# Reading a minibinder against a phage tail assembly protein

Let's begin with our starting design, a helical minibinder of 92 residues that lays its third helix across a phage tail assembly protein from Thalassospira, or possibly one domain of it.

The target: MKTSDDFNPEDIDLEGWVEPSDFGRKVQTLEYPLTVTVEDSSGKRTEEITHIEYRRPVGRDLDRLEKIEGTSKVFSATREFVHPLIFGDDRISLVKLGDLDAADSLRSMAIAFSFFPKPSRKTSAQ

The starting binder: MSKKKKMLKRMLELEKKLIEYVDEEEREEFKEKLKFYEELLKDDEVSASKKFVYFKAFLLELFALMMLSGVPEDIIREAIEAFDEILKEDKQ

Structure prediction before any mutation:
């Protein structure tokens, strides 16, 4: 087993843009903060999002990935895969996720696809 | 060899080519990850459909890392086109 938690512990080269979090989640630090508008009864204000936390995909998320058929729309399809993985922050809509800087978008993509666990080990039968 | 197993082998060969474009410091980690996918291909307890999802995810991770590393656009385009061709054959 090579891509498991043992191979990629929280101490392995974080590269400055991703860190492990609780329950196997990962936190991305954005190079270019994402600006969102929050509106309440008193009016509008601007907030900056500097971190995005991602949960691990579950089986339903894999169903969405199965539907990606390798078209020229891979980036938009990837955002649709990534958006439900965003944990604990409902300010980031699917449309707003498309406003990420290109580098941060690629990092988000890399994180989202780095979660795929190993299938059950084919251990030696004793 | 079944059509799906041939397609999975083609995806694995593409992954092998693409890891050479990942930054040198990360390349050894990805070579170890590649060994996992080689074993996955042989694992009869995992359905071909599930293997395909895992292989697709790994290719997409590699695409993102290649673009972050500044790999020339025409190399990335060729890789995307190879991926699309493999997926089109799966649909037949």
């Amino acid at each position: 087993m090579k891509t498991s938690d043992d191979f990629n512990p929280e101490d392995i080269d974080l590269e400055g843009w991703v860190e492990p979090s609780d329950f196997g989640r990962k936190v991305q630090t954005l190079e270019y903060p994402l600006t969102v508008t929050v509106e309440d009864s008193s009016g509008k204000r601007t907030e900056e999002i500097t971190h995005i936390e991602y949960r691990r995909p579950v089986g339903r998320d894999l169903d969405r990935l199965e539907k990606i058929e390798g078209t020229s729309k891979v980036f938009s399809a990837t955002r649709e895969f990534v958006h439900p993985l965003i944990f604990g922050d409902d300010r980031i809509s699917l449309v707003k996720l498309g406003d990420l800087d290109a580098a941060d978008s690629l990092r988000s993509m890399a994180i989202a696809f780095s979660f795929f666990p190993k299938p059950s080990r084919k251990t030696s039968a004793q | 060899m079944s059509k799906k197993k041939k397609m999975l082998k083609r995806m694995l060969e593409l992954e092998k080519k693409l890891i050479e474009y990942v930054d040198e410091e990360e390349r050894e980690e990805f070579k170890e990850k590649l060994k996992f996918y080689e074993e996955l291909l042989k694992d009869d307890e995992v359905s071909a459909s599930k293997k395909f999802v895992y292989f697709k995810a790994f290719l997409l991770e590699l695409f993102a890392l290649m673009m972050l590393s500044g790999v020339p656009e025409d190399i990335i385009r060729e890789a995307i086109e190879a991926f699309d061709e493999i997926l089109k054959e799966d649909k037949q």

Every structure and binding effect here is a model's educated guess, computed and never measured.

Along helix 3, the binder's Val53, Leu60, Ala64, Met67 and Leu68 meet a largely hydrophobic target surface that includes Leu62, Leu65, Phe75, Leu106, Met109 and Phe113. Helix 4 rests against the target's loop from Glu69 to Thr71, and helix 2 runs near its acidic N-terminal stretch. We compare each new design with the best so far, the incumbent.

## 1. E29I

Following E29I, the complex shows essentially unchanged predicted binding. The binder's Glu29, on helix 2, has no lasting contact, whereas isoleucine leans on the target's Ile12 and the binder shifts position. That hydrophobic pairing brings no net benefit, so we keep the starting design.

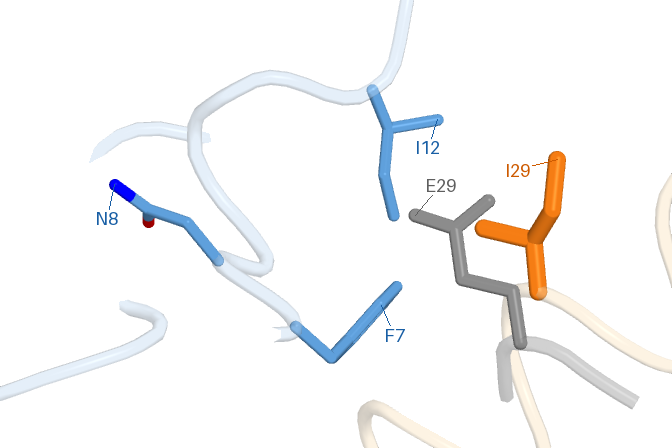
E29I beside the target's Phe7, Asn8 and Ile12, with the old side chain gray, the new one orange and target residues blue. The close-ups each come from a single predicted structure, whose polar contacts are dashed; the text goes by what most predictions agree on, which may be fewer bonds.

## 2. E45H

Per the model, binding after E45H moves neither up nor down. Position 45 lies in a binder loop, where neither glutamate nor histidine holds on to the target, which probably explains the indifference.

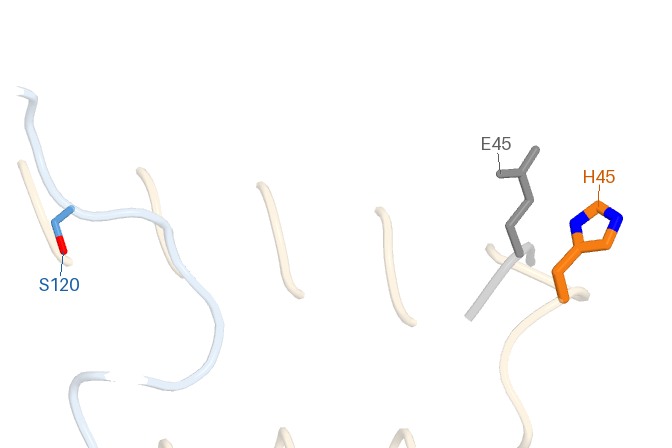
E45H with the target's Ser120.

## 3. E61P + F63K

One would expect E61P + F63K to bind far more weakly than the incumbent. The model can no longer place the binder reliably. On helix 3, Glu61 normally lies against the target's Phe113 and Ser114, while Phe63 has no regular partner there. Proline disrupts helices, and lysine puts a charge where a hydrophobic ring was, so either could be responsible.

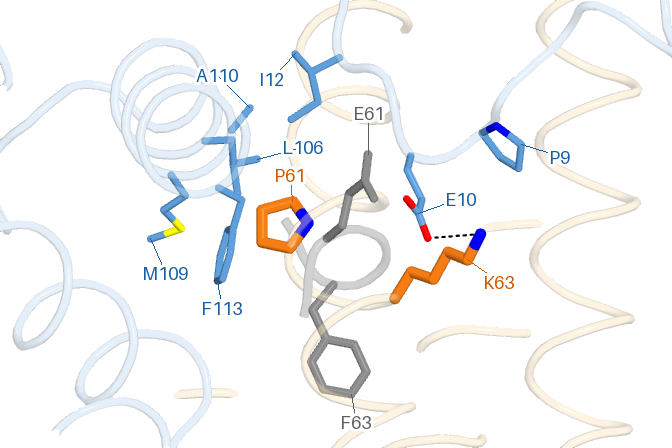
E61P + F63K near the target's Leu106, Met109, Ala110 and Phe113.

## 4. F36N + L60A

I'd call F36N + L60A a loser for predicted binding. On helix 2, position 36 only grazes the target before and after. On helix 3, Leu60 spans the target's Met109 and Phe113, but alanine reaches just Phe113. The binder shifts, gaining contacts along helix 3 and losing some on helix 4. Lost hydrophobic bulk is a plausible cause, though we can't separate the substitutions.

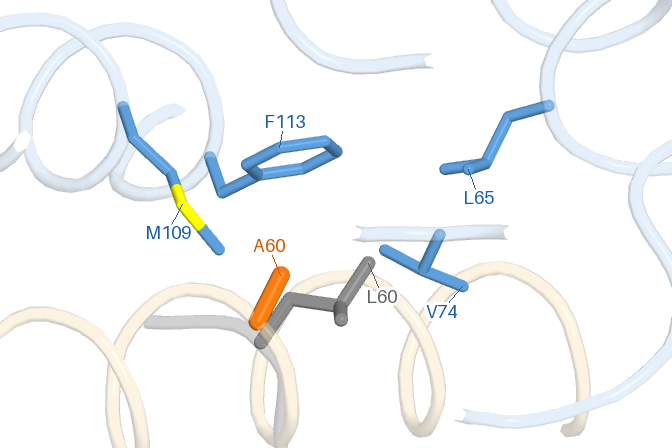
L60A among the target's Leu65, Val74, Met109 and Phe113.

## 5. D84K

Following D84K, modelled binding is severely impaired. The binder's Asp84, on helix 4, sits against the target's Thr71; with lysine, no dependable arrangement emerges. You might think a positive charge would suit a loop carrying the target's Glu69, but this spot seems to prefer a short side chain that can accept hydrogen bonds.

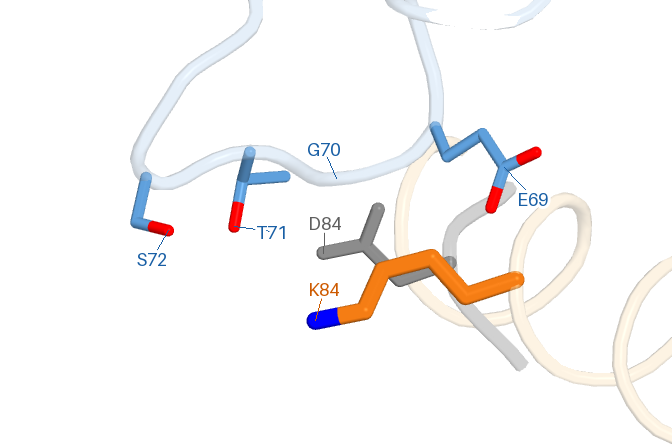
D84K beside the target's Glu69, Gly70, Thr71 and Ser72.

## 6. E26N

The model puts binding after E26N about level with the incumbent. The binder's Glu26, on helix 2, lies near a like charge, the target's Glu15. Asparagine removes that pairing and brushes the target's Leu14. Perhaps the repulsion is mild to begin with, as it often is between exposed, flexible side chains.

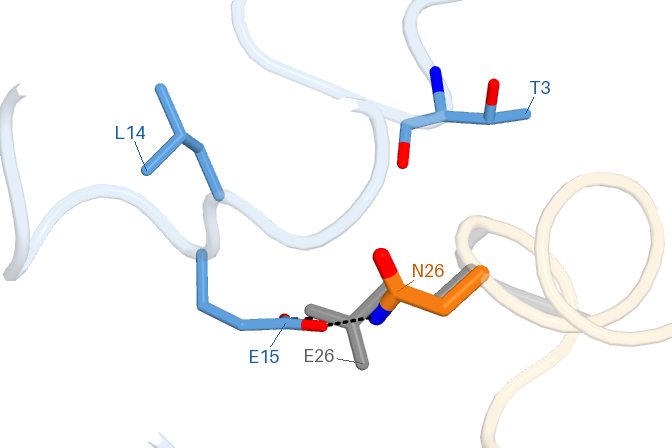
E26N near the target's Leu14 and Glu15.

## 7. A64I

We would expect A64I to bind much more weakly. The binder's Ala64 sets its methyl group against the target's Met109 and Ala110, and with isoleucine the model finds no convincing complex. I infer that the helices approach too closely here for a larger side chain, even a hydrophobic one.

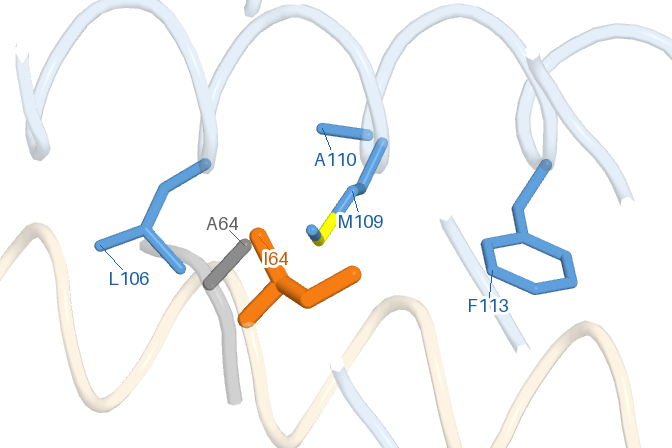
A64I facing the target's Leu106, Met109, Ala110 and Phe113.

## 8. E26K + K56A

I'd call E26K + K56A a heavy loser in the prediction. The binder's placement becomes uncertain. Lysine at 26 could in principle attract the target's Glu15, but alanine at 56, on helix 3, cannot make Lys56's hydrogen bonds to the backbone of the target's Leu65 and Ile68. Since position 26 tolerates asparagine, I suspect K56A, without being able to clear E26K.

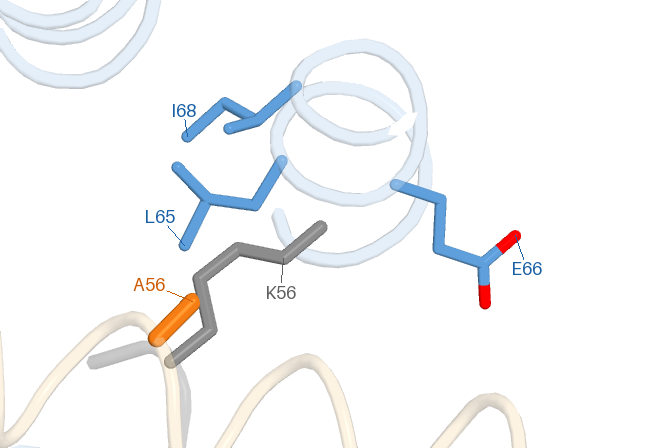
K56A beside the target's Leu65, Glu66 and Ile68.

## 9. Y54I + L60Q

With Y54I + L60Q, the complex shows greatly impaired predicted binding. No trustworthy structure remains to inspect. In the incumbent, Tyr54 on helix 3 meets the target's Phe116 and Pro117, and Leu60 meets its Met109 and Phe113. Removing an aromatic ring could hurt, and so could pushing a polar amide into a hydrophobic patch.

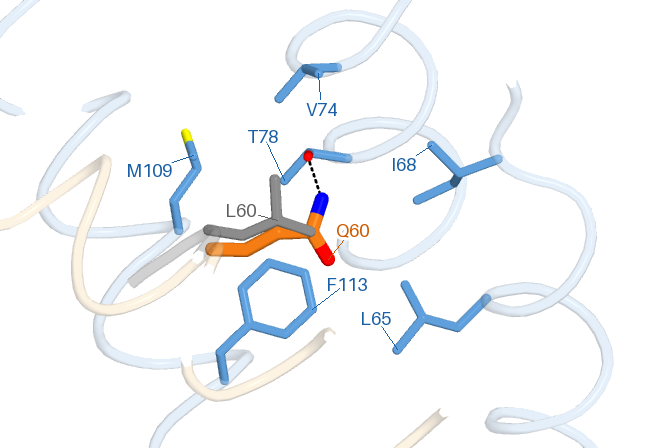
L60Q among the target's Leu65, Ile68, Met109 and Phe113.

## 10. E61L + A64T

Per the model, binding after E61L + A64T moves sharply downward. Again the binder has no credible position. Leucine might seem a good match for the target's Phe113, which Glu61 touches, but threonine adds a branched side chain facing the target's Met109 and Ala110. That echoes A64I, so we can conclude little about leucine at 61.

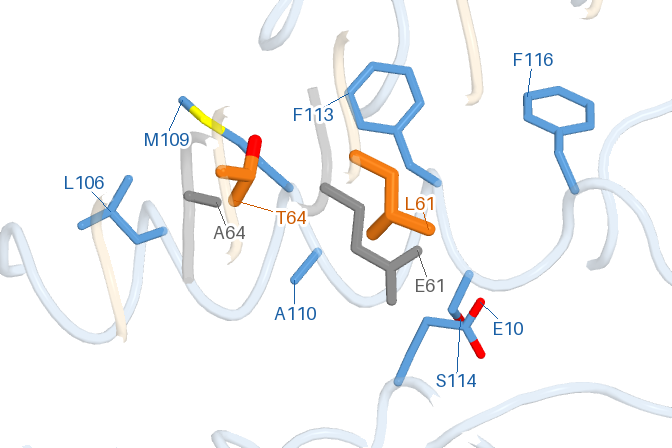
E61L + A64T near the target's Met109, Ala110, Phe113 and Ser114.

## 11. K33H + L60I

One would expect K33H + L60I to bind more weakly. On helix 2, Lys33 just skims the target's Ser114, while histidine settles against its Lys118 and Pro119. Isoleucine at 60 keeps the target's Phe113 but loses Met109, as alanine did. Leucine's particular shape may matter, although neither substitution is tested alone.

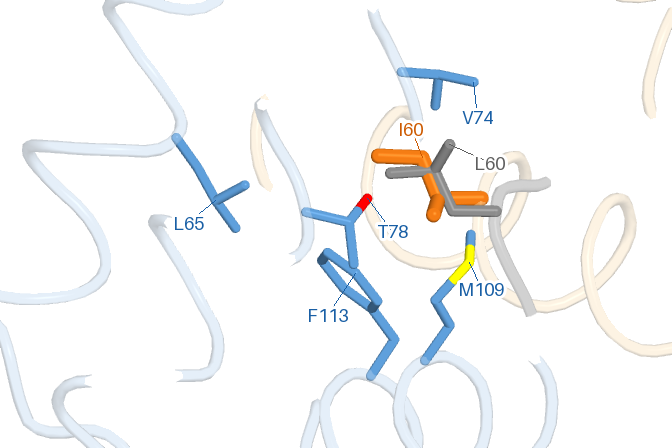
L60I among the target's Leu65, Thr78, Met109 and Phe113.

## 12. F36Y

I'd call F36Y a winner for predicted binding. The binder's Phe36 hardly reaches the target's Pro117, whereas tyrosine nestles against its Phe7, Pro9 and Pro117. Aromatic rings pair well with prolines and other rings, and the added hydroxyl may suit a partly exposed edge. Helix 2 now engages both ends of the target chain, and this design becomes the incumbent.

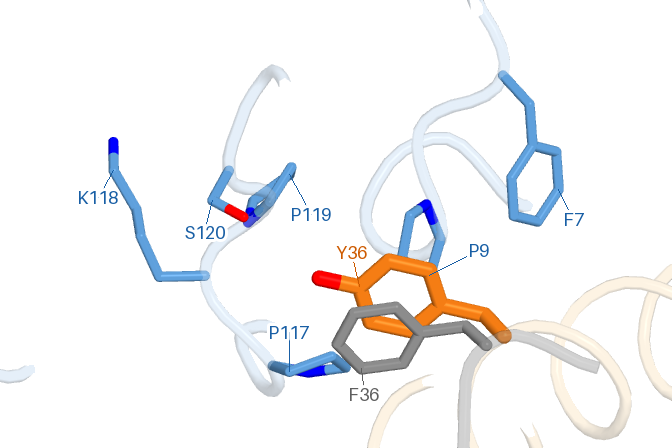
F36Y with the target's Phe7, Pro9 and Pro117.

## 13. L65V

Following L65V, computed binding is badly impaired. The binder's Leu65, on helix 3, rests on the target's Ala110, which the shorter valine scarcely touches. The binder shifts, its Leu68 leaving the target's Ala103 and its Leu87 leaving Glu69. Valine's shorter reach and poorer fit in helices may both contribute.

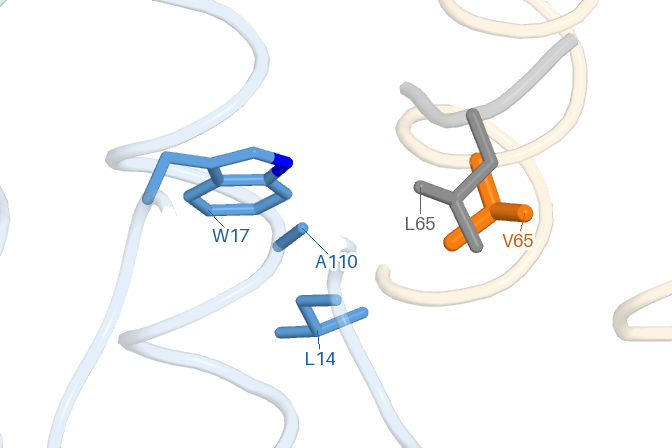
L65V near the target's Leu14, Trp17 and Ala110.

## 14. E29Q

According to the model, binding after E29Q moves upward. In the current incumbent, Glu29 already touches the target's Ile12 and hydrogen-bonds to the backbone of its Asp13. Glutamine keeps both, and the binder's Lys33 gains the target's Phe7. The likely advantage is shedding a negative charge beside an acidic loop while still hydrogen-bonding, which isoleucine's side chain cannot do. We carry E29Q forward with F36Y.

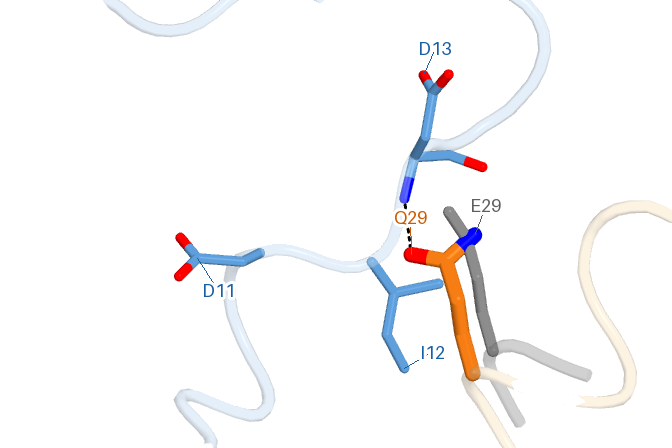
E29Q beside the target's Asp11, Ile12 and Asp13.

## 15. V53I + S69F

We would expect V53I + S69F to bind more tightly. Both lie on helix 3: isoleucine keeps valine's partners, the target's Leu62, Leu65 and Glu66, while position 69 makes no lasting contact either way. Elsewhere, the binder's Lys33 gains hydrogen bonds to the backbone of the target's Pro9 and Ser114, and some contacts with its Phe116 and Pro117 go. Isoleucine may fill its site better, but we can't assign the credit. Both substitutions enter the incumbent.

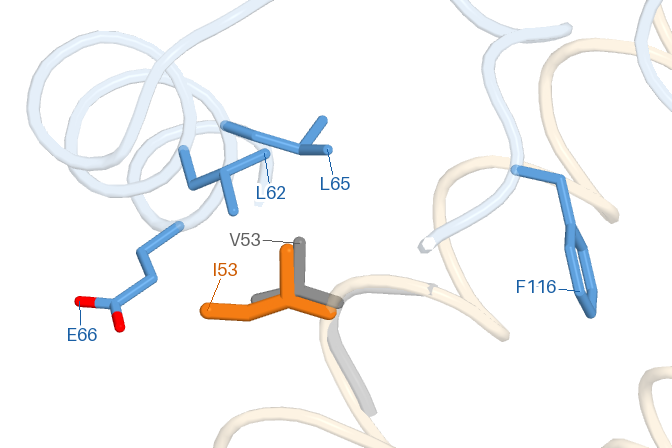
V53I against the target's Leu62, Leu65 and Glu66.

## 16. K33M

I'd call K33M a major loser for modelled binding. By now the binder's Lys33 lies along the target's Phe7, Pro9 and Ile12 and bridges the backbone of Pro9 and Ser114. Methionine keeps only Ile12 of these and picks up the target's Lys118. It has a similar length but no amino group, which suggests that lysine's tip ties these two target segments together.

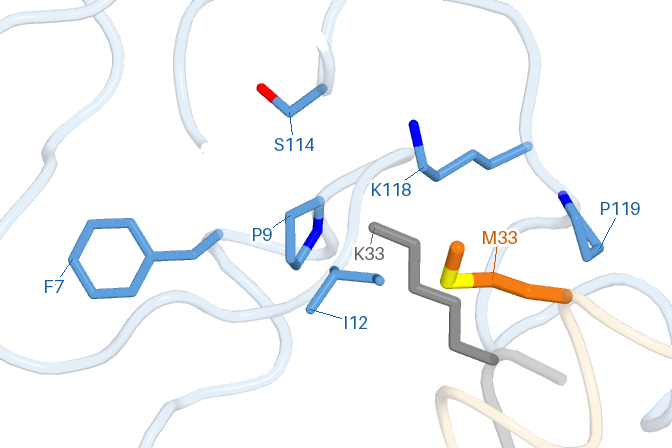
K33M among the target's Phe7, Pro9, Ile12, Ser114 and Lys118.

## 17. Y37F + A64M

After Y37F + A64M, predicted binding is strongly impaired. On helix 2, Tyr37 touches the target's Phe116, and phenylalanine lets go. Methionine at 64 reaches beyond the target's Met109 and Ala110 to Phe75, Thr78, Leu106 and Phe113, yet the binder's Lys33 loses its backbone hydrogen bonds. Notice that touching more need not mean fitting better. Crowding at 64 would agree with the earlier designs, though Y37F may share the blame.

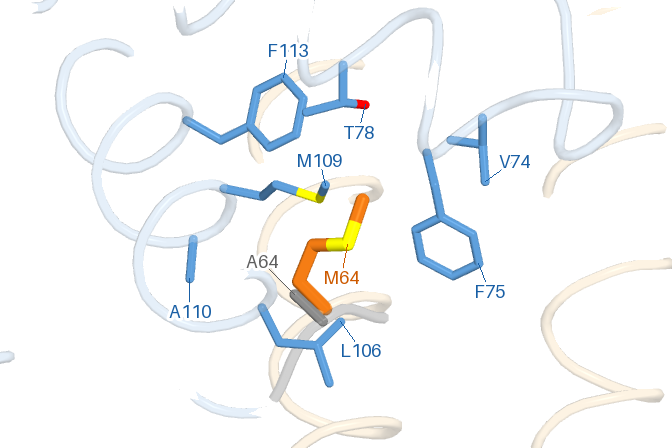
A64M among the target's Phe75, Thr78, Leu106, Met109, Ala110 and Phe113.

## 18. E15I + E32K

Per the model, binding after E15I + E32K falls steeply. The binder's position 15, on helix 1, stays clear of the target, and position 32, on helix 2, touches the target's Phe7 as either residue. Those contacts don't explain the drop. The effect may be indirect, since the binder's Gln29 leaves Phe7 and its Lys33 loses the backbone bridge.

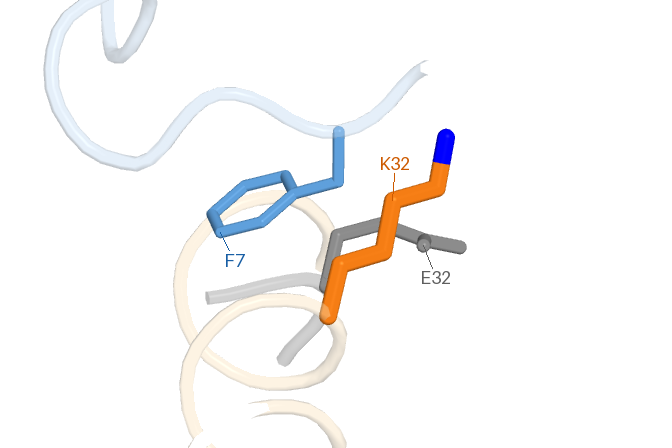
E32K beside the target's Phe7.

## 19. L87E

One would expect L87E to bind more weakly than the incumbent. The binder's Leu87, on helix 4, rests against the target's Glu69; glutamate instead hydrogen-bonds to the backbone of its Gly70. That new bond apparently cannot offset losing leucine's contact and bringing an acid near another acid. The binder's Lys33 also loses its bridge again.

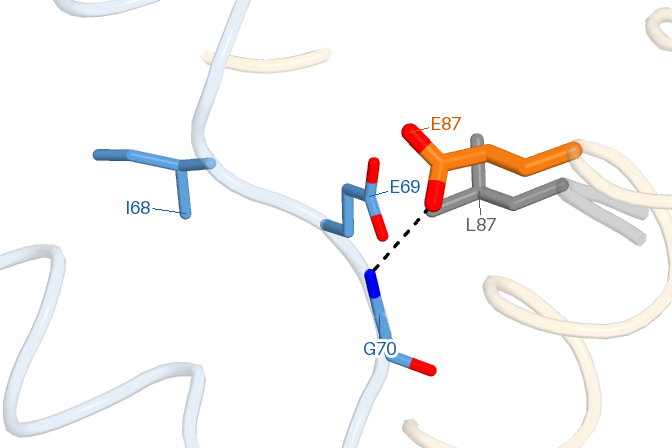
L87E beside the target's Ile68, Glu69 and Gly70.

## What this target wants

Our best design is the fifteenth, carrying E29Q + F36Y + V53I + S69F. It is predicted to bind far better than the start, and the model is confident of its interface.

The final binder: MSKKKKMLKRMLELEKKLIEYVDEEEREQFKEKLKYYEELLKDDEVSASKKFIYFKAFLLELFALMMLFGVPEDIIREAIEAFDEILKEDKQ

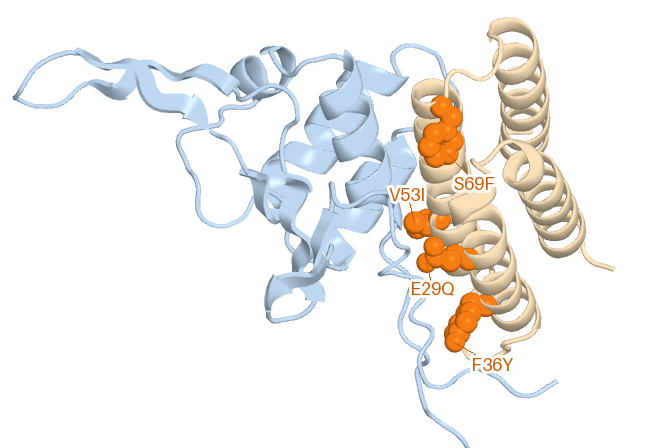
The whole final complex, with the target pale blue, the binder pale orange and side chains that differ from the start as orange spheres.

On the binder's helix 3, the predictions favor a closely fitted hydrophobic face: leucine at 60 for the target's Met109 and Phe113, little alanine at 64 for Met109 and Ala110, and leucine at 65 for Trp17 and Ala110. The binder's Ile53, Met67 and Leu68 extend that face, and its Lys56 reaches the target's backbone, though none is tested alone.

On helix 2, they favor tyrosine at 36 against the target's Phe7 and Pro9, neutral glutamine at 29 beside its acidic loop, and lysine at 33 to bridge the backbone of its Pro9 and Ser114. On helix 4, they favor aspartate at 84 for the target's Thr71 and leucine at 87 beside its Glu69, with which the binder's Lys91 forms a salt bridge.

By these predictions, we should avoid enlarging the binder's position 64, shortening 65, removing the amino group at 33, and placing lysine at 84 or an acid at 87. Replacing Leu60 or putting proline in helix 3 also looks risky, though that evidence comes only from paired substitutions.